Mutations in a nanobody designed against a protein adenylyltransferase

The target was a protein adenylyltransferase from Methanocorpusculaceae: MSIRQTVLETLEHEYPYLQERFGLVQLRLFGSVSRGEDSEESDIDLLYIFKPEYETYQNLFALHEYLTELFGRKVDLVSEEWSGERFLSVVLQDAVTCSAGGMA

The starting nanobody, numbered sequentially like the target, was: QVQLVESGGGLVQAGGSLRLSCAASGSISNVYATGWYRQAPGKQRELVAAINRGGRTEYADSVKGRFTISRDNAKNTVYLQMNSLKPGDTAVYYCNLAQSVNPKLQFYWGQGTQVTVSS

Predicted complex (target, then binder):
Amino acid sequence: MSIRQTVLETLEHEYPYLQERFGLVQLRLFGSVSRGEDSEESDIDLLYIFKPEYETYQNLFALHEYLTELFGRKVDLVSEEWSGERFLSVVLQDAVTCSAGGMA
Amino acid sequence: QVQLVESGGGLVQAGGSLRLSCAASGSISNVYATGWYRQAPGKQRELVAAINRGGRTEYADSVKGRFTISRDNAKNTVYLQMNSLKPGDTAVYYCNLAQSVNPKLQFYWGQGTQVTVSS
């Protein structure tokens, strides 16, 4: 059974905190979980953008630790700003973007 | 498949100095940052210092002015020069490396090296 709905609900609930604590401009779910094609071994794949003053190693590592604990499984972080055009054109087709008050 | 090996820890008197080394080997590609964390018994692990691929450094407030992180890219080694050591610096120091692999970030840890500062 896919964890897609659970992950989306958790992100929706947590996103105001994540945005405030980690200085996120953007957080998007992508990959097999976003498509509902995940298995028990699937990672949770997320694209991120930080506000410039939050672009530090401490913040990136802290975000990774928080999300891994939150979901209780492996989280893969990908910098949206450092990603190639081809990669983004593929993954954004099925990505779900976090926002305060909902997911789209 | 990245291995991190810390060295340079030990026992030192307060006011003394130590230099930690973290040698990275294996499949090293697009390194985002390398850093040092420490954990004392009963305390949470905390960042000590980090250096990113562009050479920008970060330090914990408690070590600023006393510790200096540096990097030797030819040896894939990162150093932590620790001066004016205090008993409160006693901890296990862990090297940590983050790199991008297609394009997901991967984090690696060393086994840790003990630093003990006696008064």
């Amino acid at each position: 059974m896919s964890i897609r709905q659970t992950v989306l609900e958790t992100l929706e609930h947590e996103y105001p905190y994540l945005q405030e604590r980690f200085g996120l401009v953007q957080l998007r779910l992508f990959g097999s979980v976003s498509r509902g094609e995940d298995s028990e071994e699937s990672d949770i794949d997320l694209l991120y953008i930080f506000k410039p003053e939050y672009e530090t190693y401490q913040n990136l590592f802290a975000l990774h630790e928080y999300l891994t604990e939150l979901f209780g499984r492996k989280v893969d972080l990908v910098s949206e700003e450092w990603s190639g055009e081809r990669f983004l054109s593929v993954v954004l087709q099925d990505a779900v973007t976090c926002s305060a008050g909902g997911m789209a | 498949q990245v291995q991190l090996v810390e060295s340079g820890g030990g026992l030192v008197q307060a006011g003394g100095s130590l230099r930690l080394s973290c040698a990275a080997s294996g499949s090293i590609s697009n390194v985002y940052a390398t850093g040092w964390y420490r954990q004392a018994p009963g305390k949470q692990r905390e960042l000590v210092a980090a250096i990113n691929r562009g050479g920008r450094t970060e330090y914990a407030d408690s070590v600023k002015g006393r510790f200096t992180i540096s990097r030797d890219n030819a040896k894939n080694t990162v150093y932590l020069q620790m001066n004016s050591l205090k008993p409160g610096d006693t901890a296990v120091y862990y090297c940590n490396l983050a790199q991008s692999v297609n394009p997901k970030l991967q984090f690696y840890w060393g086994q840790g090296t003990q630093v003990t500062v006696s008064s």

All structures and binding effects described here came from computation, not measurement.

1. Mutating Tyr32 to His in CDR1, with Ala50 to Thr and Arg53 to Lys in CDR2, likely made the nanobody a far looser binder than the starting design. Tyr32 had hydrogen-bonded to target Glu55 and lain against target Tyr57 and Leu60, while Ala50 met target Tyr57 and Arg53 met target Trp82. The mutant could not be placed reliably on the target, and no single mutation could be blamed.

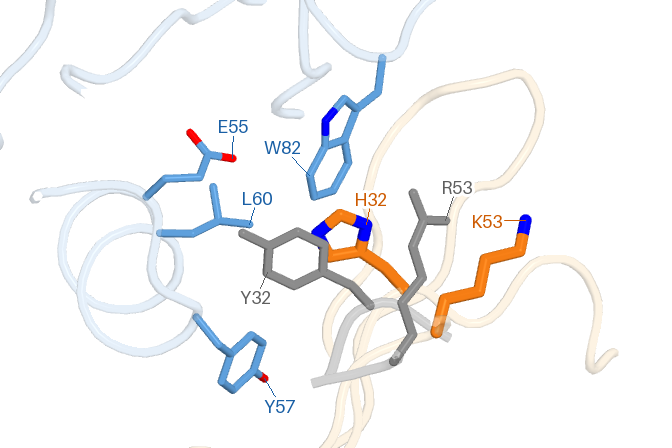
Tyr32 to His and Arg53 to Lys, with old side chains in gray, new ones in orange, and target Glu55, Tyr57, Leu60 and Trp82 in blue. These views use one predicted model apiece and draw its polar contacts as dashes; the discussion ignores those that don't recur across predictions.

2. With Tyr32 to Phe, Glu58 to Asp and Phe107 to Arg, the modelled complex seemed much more loosely bound. No dependable binding mode emerged. Glu58 in CDR2 had hydrogen-bonded to the backbone of target Tyr57 and Gln58, and Phe107 in CDR3 had covered target Tyr57, Phe61 and His64. A shorter acid, a charge on that aromatic patch and the missing Tyr32 hydroxyl may each have contributed.

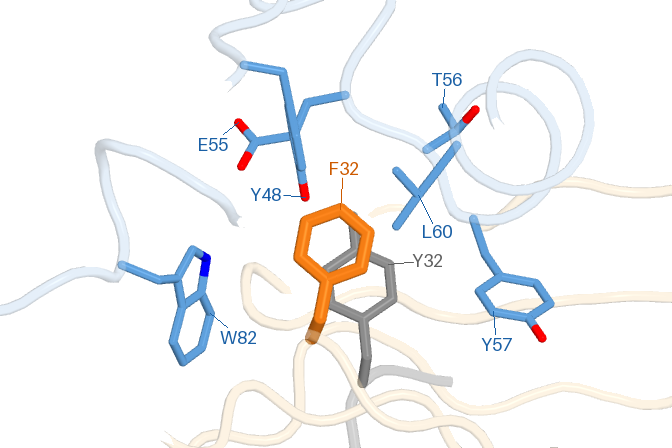
Tyr32 to Phe near target Glu55, Tyr57, Leu60 and Trp82.

3. With Ala33 to Gly in CDR1, the binder was predicted to outbind the running best. The alanine methyl had pressed on target Tyr57, which glycine only grazed. The backbone of binder Asn96 gained a hydrogen bond to that tyrosine, binder Tyr37 gained one to target Gln58, and binder Tyr32 reached target Trp82, although CDR3 gave up some packing. Removing the methyl may have let Tyr57 settle into a better hydrogen-bonding position. Gly33 was carried forward.

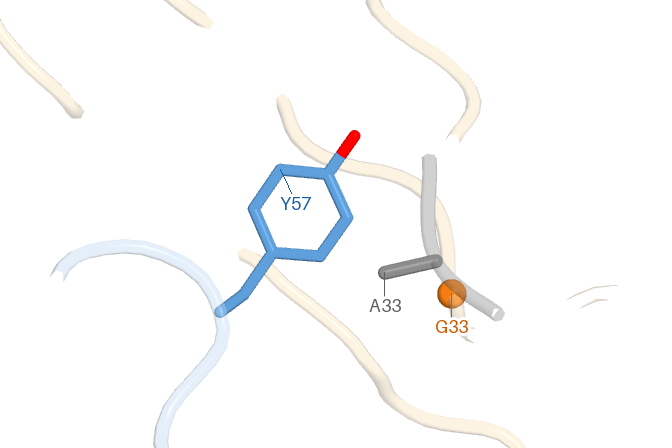
Ala33 to Gly beside target Tyr57.

4. Computationally, the binder carrying Ala98 to Leu in CDR3 bound very unfavorably compared with the running best. Ala98 had both touched target Tyr57 and hydrogen-bonded to it through the main chain. Leucine extended the packing to target Leu60 but lost the hydrogen bond, suggesting that its bulk disturbed the seating of the tyrosine.

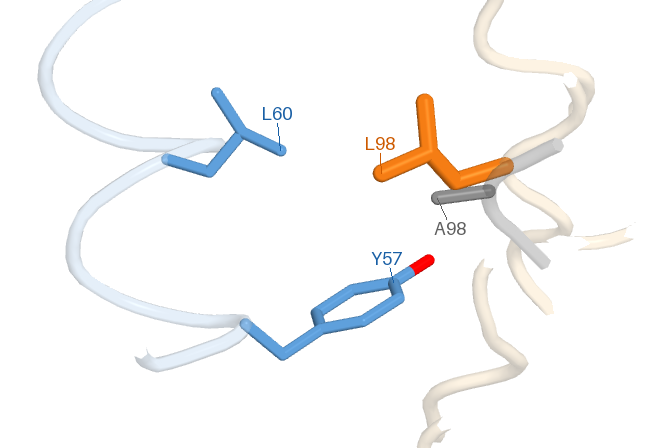
Ala98 to Leu with target Tyr57 and Leu60.

5. Ala50 to Ser, Ala98 to Val and Phe107 to Trp were together predicted to make a far looser binder than the running best. Each new side chain kept its predecessor's packing partners. However, the hydrogen bond from the backbone of binder residue 98 to target Tyr57 disappeared, as did the contacts of binder Glu58 with that tyrosine. Binder Tyr37 switched its hydrogen bond from target Gln58 to Tyr57, consistent with a shifted fit.

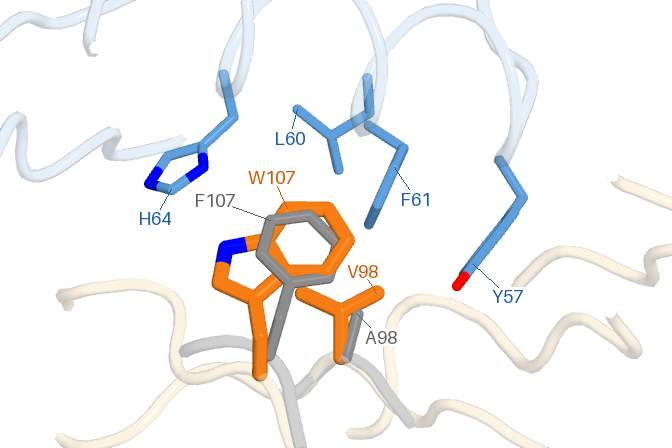
Phe107 to Trp and Ala98 to Val with target Tyr57, Leu60, Phe61 and His64.

6. With Ser100 to Asp, Gln106 to His and Phe107 to Trp, all in CDR3, the computed complex seemed far more loosely bound. Binder positions 100 and 106 made little contact before or after. Tryptophan added target Tyr57 to the residues that phenylalanine had covered, but binder Ala98 lost its backbone hydrogen bond to that tyrosine, and binder Tyr32 and Arg53 came away from target Trp82. Crowding by the larger ring was one possible cause.

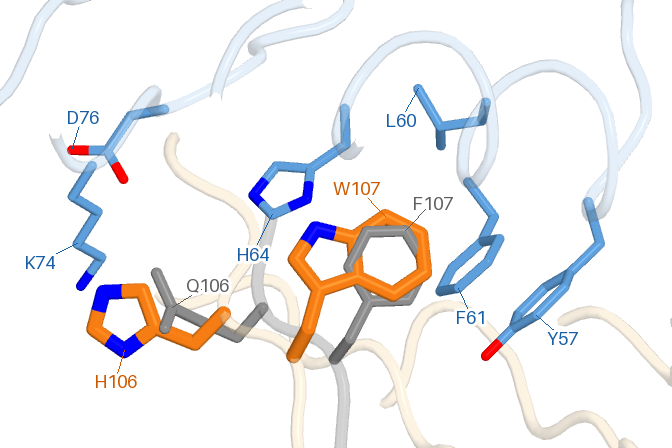
Phe107 to Trp and Gln106 to His with target Tyr57, Phe61, His64 and Lys74.

7. With Ala50 to Ile in place, the binder was predicted to fall far short of the running best. The small CDR2 alanine had rested directly against target Tyr57, and with isoleucine no convincing complex was found. The site probably lacked room for a branched side chain.

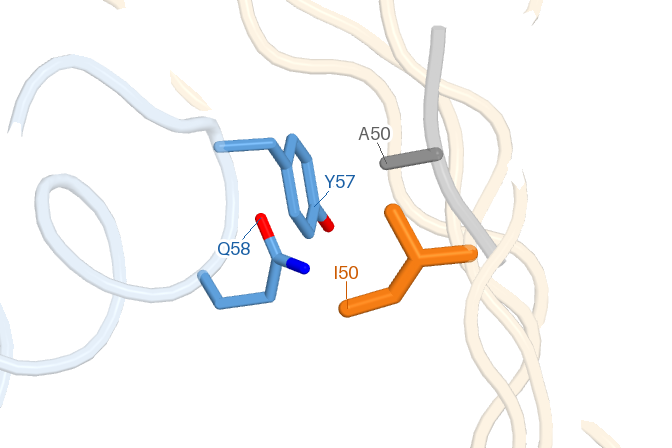
Ala50 to Ile beside target Tyr57 and Gln58.

8. Computationally, the binder carrying Ala50 to Tyr bound much less favorably than the running best. An aromatic ring can in principle stack with a tyrosine such as target Tyr57, but this mutant also had no reliable placement. The shared result for aliphatic and aromatic replacements pointed to size as the constraint.

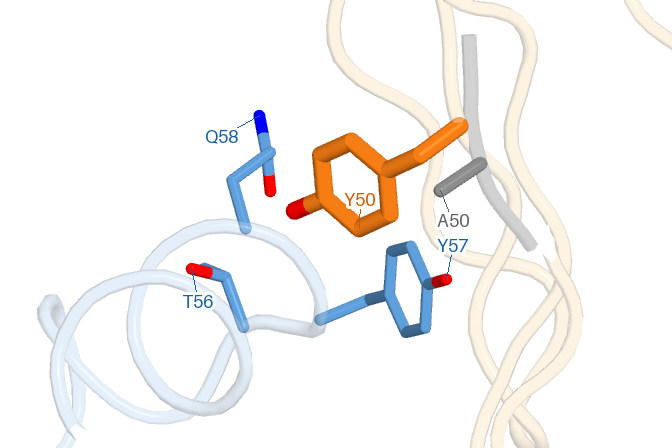
Ala50 to Tyr beside target Thr56, Tyr57 and Gln58.

9. Ala98 to Trp gave a binder expected to be far looser than the running best. Like leucine, tryptophan lay against target Tyr57 and Leu60 while forfeiting the backbone hydrogen bond to Tyr57. Binder Phe107 also lost contact with target Leu60. Extra hydrophobic surface apparently could not replace the close fit that alanine allowed.

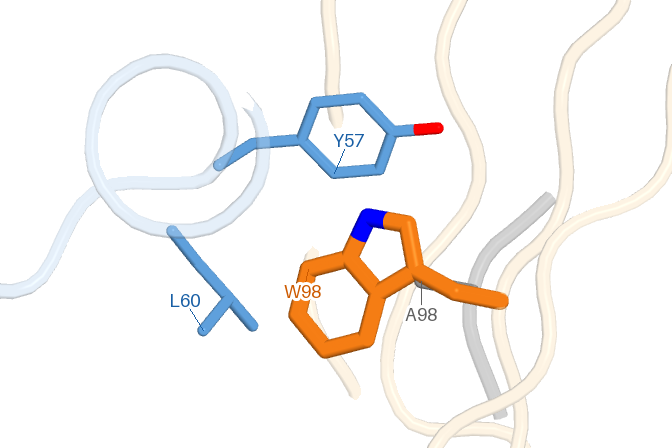
Ala98 to Trp with target Tyr57 and Leu60.

10. With Tyr32 to Trp, Arg56 to Asn and Asn96 to Val, one in each CDR, the modelled complex seemed more loosely bound. Trp32 spread over target Glu55, Thr56, Tyr57 and Leu60 but left Trp82, and binder position 56 lost what little contact it had. Val96 kept the main-chain hydrogen bond to target Tyr57 but could not supply the one made by the asparagine amide. Binder Ala98 also disengaged from that tyrosine, so a poorer hold on it plausibly contributed.

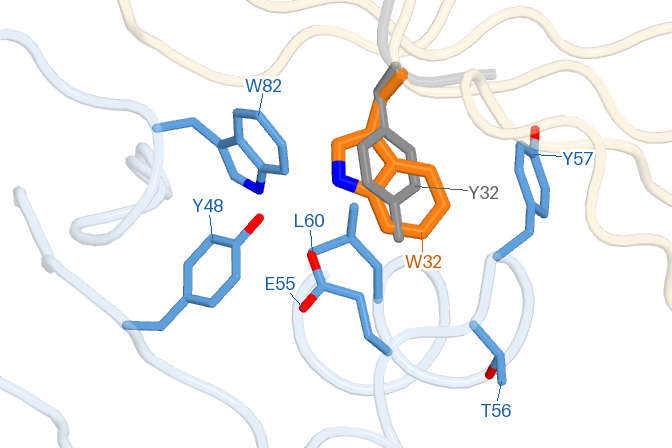
Tyr32 to Trp among target Glu55, Thr56, Tyr57, Leu60 and Trp82.

11. With Pro103 to Tyr in CDR3, the modelled binder appeared to outbind the running best. Proline had contacted target Val78 and Phe87. Tyrosine kept both and reached target Ser83, while binder Tyr32 lost its contact with target Trp82. The broad ring probably covered this largely hydrophobic patch more fully. Tyr103 joined Gly33 in the running best.

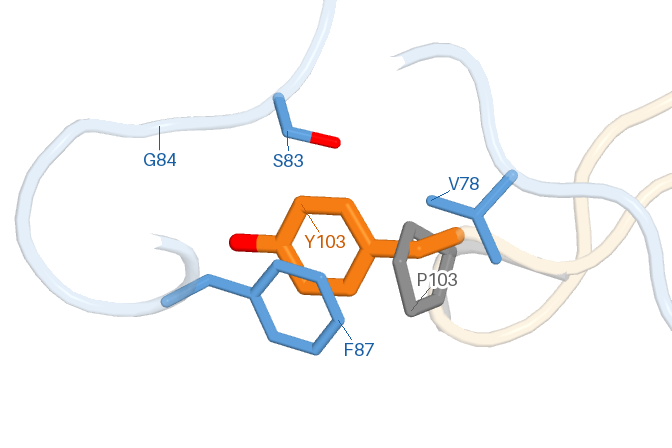
Pro103 to Tyr with target Val78, Ser83, Gly84 and Phe87.

12. Computationally, the binder carrying Tyr32 to Leu, Gly33 to Phe and Tyr103 to Gly bound far less favorably than the running best. Its position on the target was uncertain. The mutations replaced a ring lying on target Tyr57 and Leu60, added bulk where glycine had outdone alanine, and removed the side chain covering target Val78, Ser83 and Phe87. Any of these could have mattered.

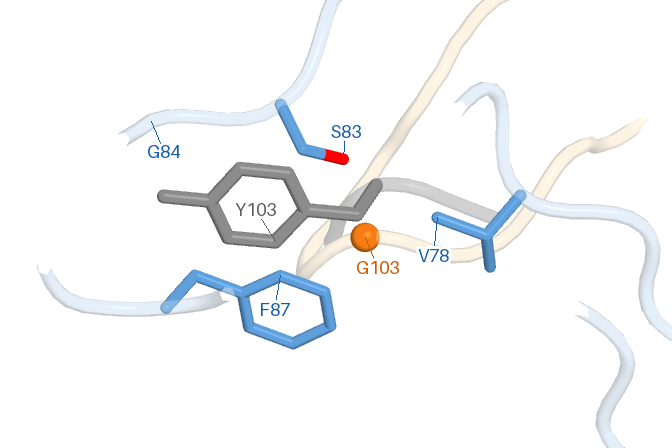
Tyr103 to Gly with target Val78, Ser83, Gly84 and Phe87.

13. Returning Gly33 to Ala was predicted to loosen binding relative to the running best. The methyl again pressed on target Tyr57, and the backbones of binder Asn96 and Ala98 both lost their hydrogen bonds to it. New packing elsewhere, including binder Leu105 on target Tyr48, did not compensate. This reversal supported the inference that the space left by glycine helped Tyr57 reach the CDR3 backbone.

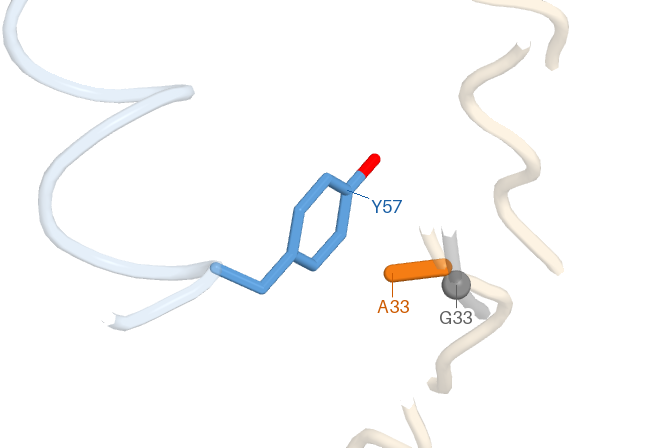
Gly33 to Ala beside target Tyr57.

14. With Val31 to Ile and Tyr32 to His in CDR1, plus Leu105 to Phe in CDR3, the computed complex seemed more tightly bound. Residue 31 had no lasting contact in either form, and His32 only brushed target Leu60, giving up the packing of the tyrosine. Phe105 retained the contacts with target Leu60 and Leu77, including the backbone hydrogen bond to Leu77, and added target Tyr48. Binder Lys104 also gained contact with target Val78. The new aromatic pairing was a plausible source of the gain, though it was not isolated, and all three mutations were kept.

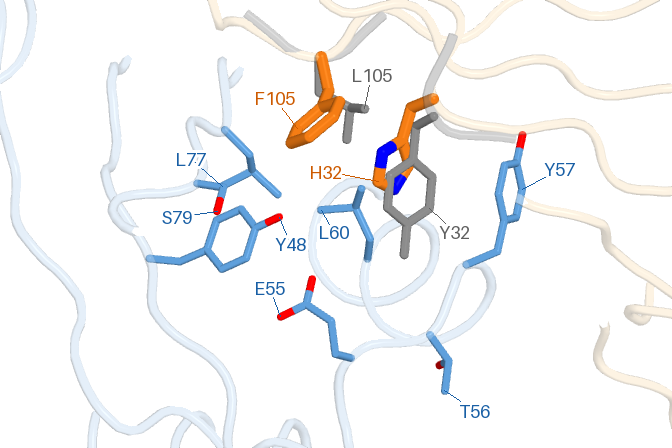
Leu105 to Phe and Tyr32 to His with target Tyr48, Tyr57, Leu60 and Leu77.

15. With Glu58 to Arg in place, the binder was predicted to roughly match the running best. Arginine lay against target Gln58 instead of hydrogen-bonding to the backbone of target Tyr57 and Gln58. Other contacts rearranged, with binder His32 and Tyr37 engaging target Tyr57 while binder Ala98 lost its hydrogen bond to it. The contacts did not clearly explain why the changes balanced. Glu58 was retained.

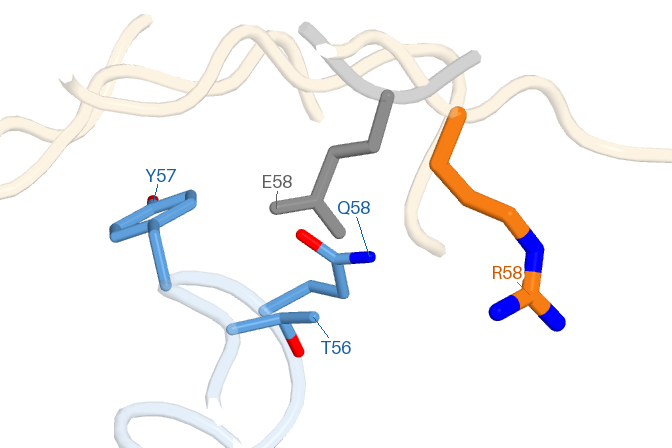
Glu58 to Arg beside target Thr56, Tyr57 and Gln58.

16. Computationally, the binder carrying Lys104 to Tyr, Gln106 to Tyr and Phe107 to Trp bound very unfavorably compared with the running best. Lys104 had formed salt bridges with target Asp45 and Asp76, and Gln106 had hydrogen-bonded to target Lys74. These links vanished, although Tyr104 reached target Phe30 and Phe87, and Trp107 reached target Tyr57. Leaving the aspartates without their positive partner was probably costly, but Trp107 had also appeared in other poorly performing mutants.

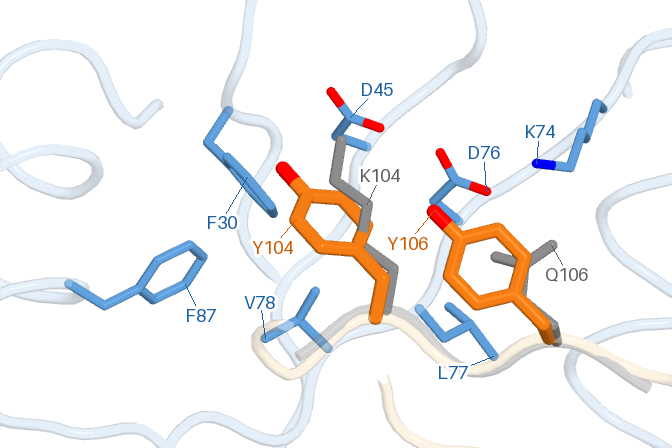
Lys104 to Tyr and Gln106 to Tyr with target Phe30, Asp45, Lys74, Asp76 and Phe87.

17. Phe107 to Pro was predicted to make the binder far looser than the running best. Proline still met target Phe61 and His64 but no longer reached Leu60. Although binder His32 and Asn96 gained some packing, framework Tyr37 lost target Gln58 and Phe61, and the Asn96 backbone lost its hydrogen bond to target Tyr57. Being smaller and conformationally restricted, proline may have both uncovered the target helix and distorted CDR3.

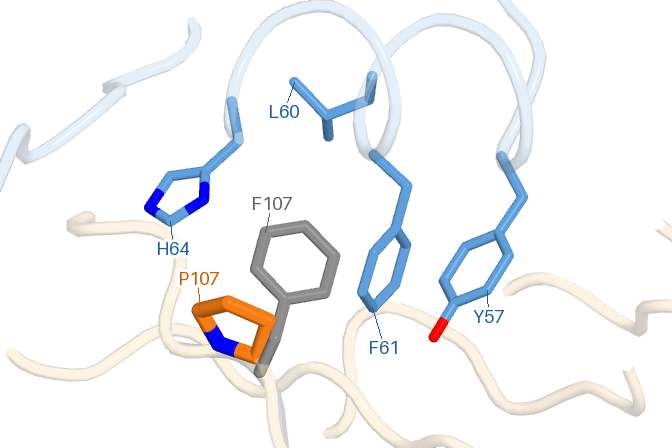
Phe107 to Pro with target Tyr57, Leu60, Phe61 and His64.

18. With Gly35 to Asp in CDR1, and Leu97 to Phe and Asn102 to Ser in CDR3, the modelled complex seemed much more loosely bound. No trustworthy arrangement was obtained. Gly35 and Leu97 had only skimmed target Tyr57, as Asn102 had target Phe87, so lost contacts explained little. Added charge or bulk near Tyr57 may have disrupted its pocket.

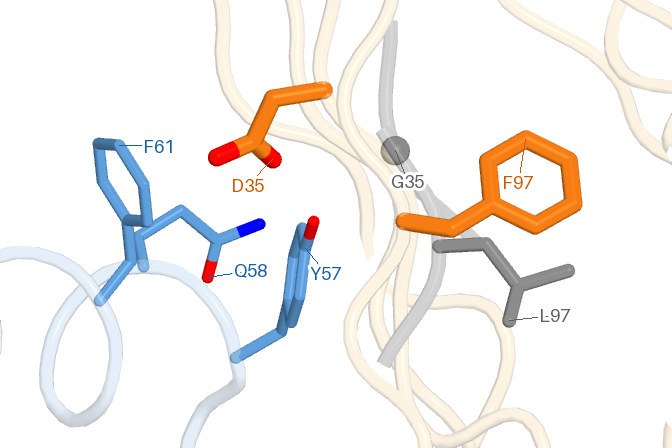
Gly35 to Asp and Leu97 to Phe near target Tyr57, Gln58 and Phe61.

19. With Tyr103 to Phe, Lys104 to Phe and Phe105 to Arg, the binder was predicted to underperform the running best by a wide margin. It could not be positioned with confidence. Phe103 lacked the tyrosine hydroxyl, Phe104 could not form salt bridges with target Asp45 and Asp76, and Arg105 brought a charge to the site lined by target Tyr48, Leu60 and Leu77. Exchanging the charged and hydrophobic positions probably mismatched both surfaces.

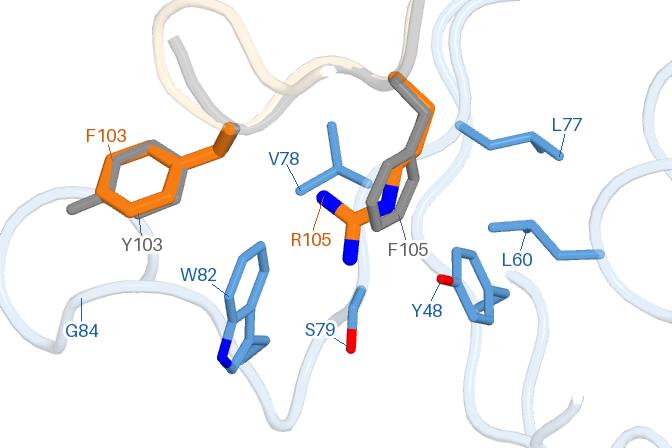
Tyr103 to Phe and Phe105 to Arg with target Tyr48, Leu60, Leu77, Val78 and Phe87.

The best design overall was mutant 14, which was predicted to bind far better than the start and had a confidently modelled interface. It carried Val31 to Ile, Tyr32 to His, Ala33 to Gly, Pro103 to Tyr and Leu105 to Phe.

Its sequence was: QVQLVESGGGLVQAGGSLRLSCAASGSISNIHGTGWYRQAPGKQRELVAAINRGGRTEYADSVKGRFTISRDNAKNTVYLQMNSLKPGDTAVYYCNLAQSVNYKFQFYWGQGTQVTVSS

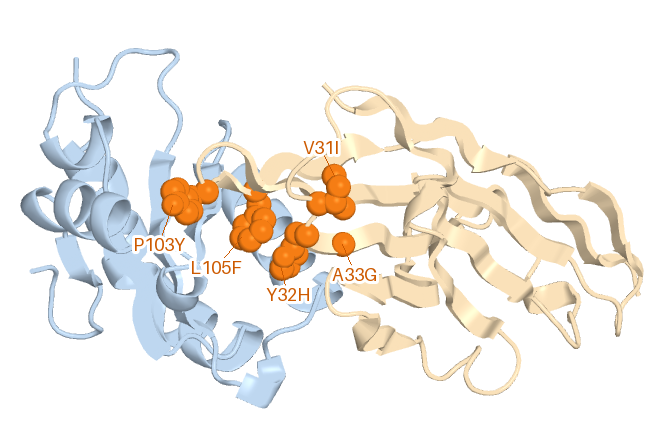
The whole final complex, with the target in pale blue, the binder in pale orange and the side chains that differ from the start as orange spheres.

The predictions favored a binder that left room for target Tyr57 and offered it hydrogen bonds. That meant small residues at binder positions 33, 50 and 98, namely glycine, alanine and alanine, with Asn96 bonding through both side chain and backbone. Along the same target helix, binder Phe107 covered Leu60, Phe61 and His64, while framework Tyr37, Leu47 and Trp109 shared contacts with target Gln58 and Phe61. Binder position 58 accepted either glutamate or arginine, and tyrosine at position 32 was dispensable.

Along the target strand bearing Asp76 to Val78, the predictions favored an aromatic, a cationic and another aromatic residue in succession. Binder Tyr103 covered target Val78 and Phe87, Lys104 paired with target Asp45 and Asp76, and Phe105 sat among target Tyr48, Leu60 and Leu77 while bonding to the strand backbone. The predictions disfavored added bulk around target Tyr57, proline at binder position 107, and every combination that removed Lys104 or put tryptophan or arginine at 107. Extra packing was generally a poor exchange for existing hydrogen bonds and salt bridges.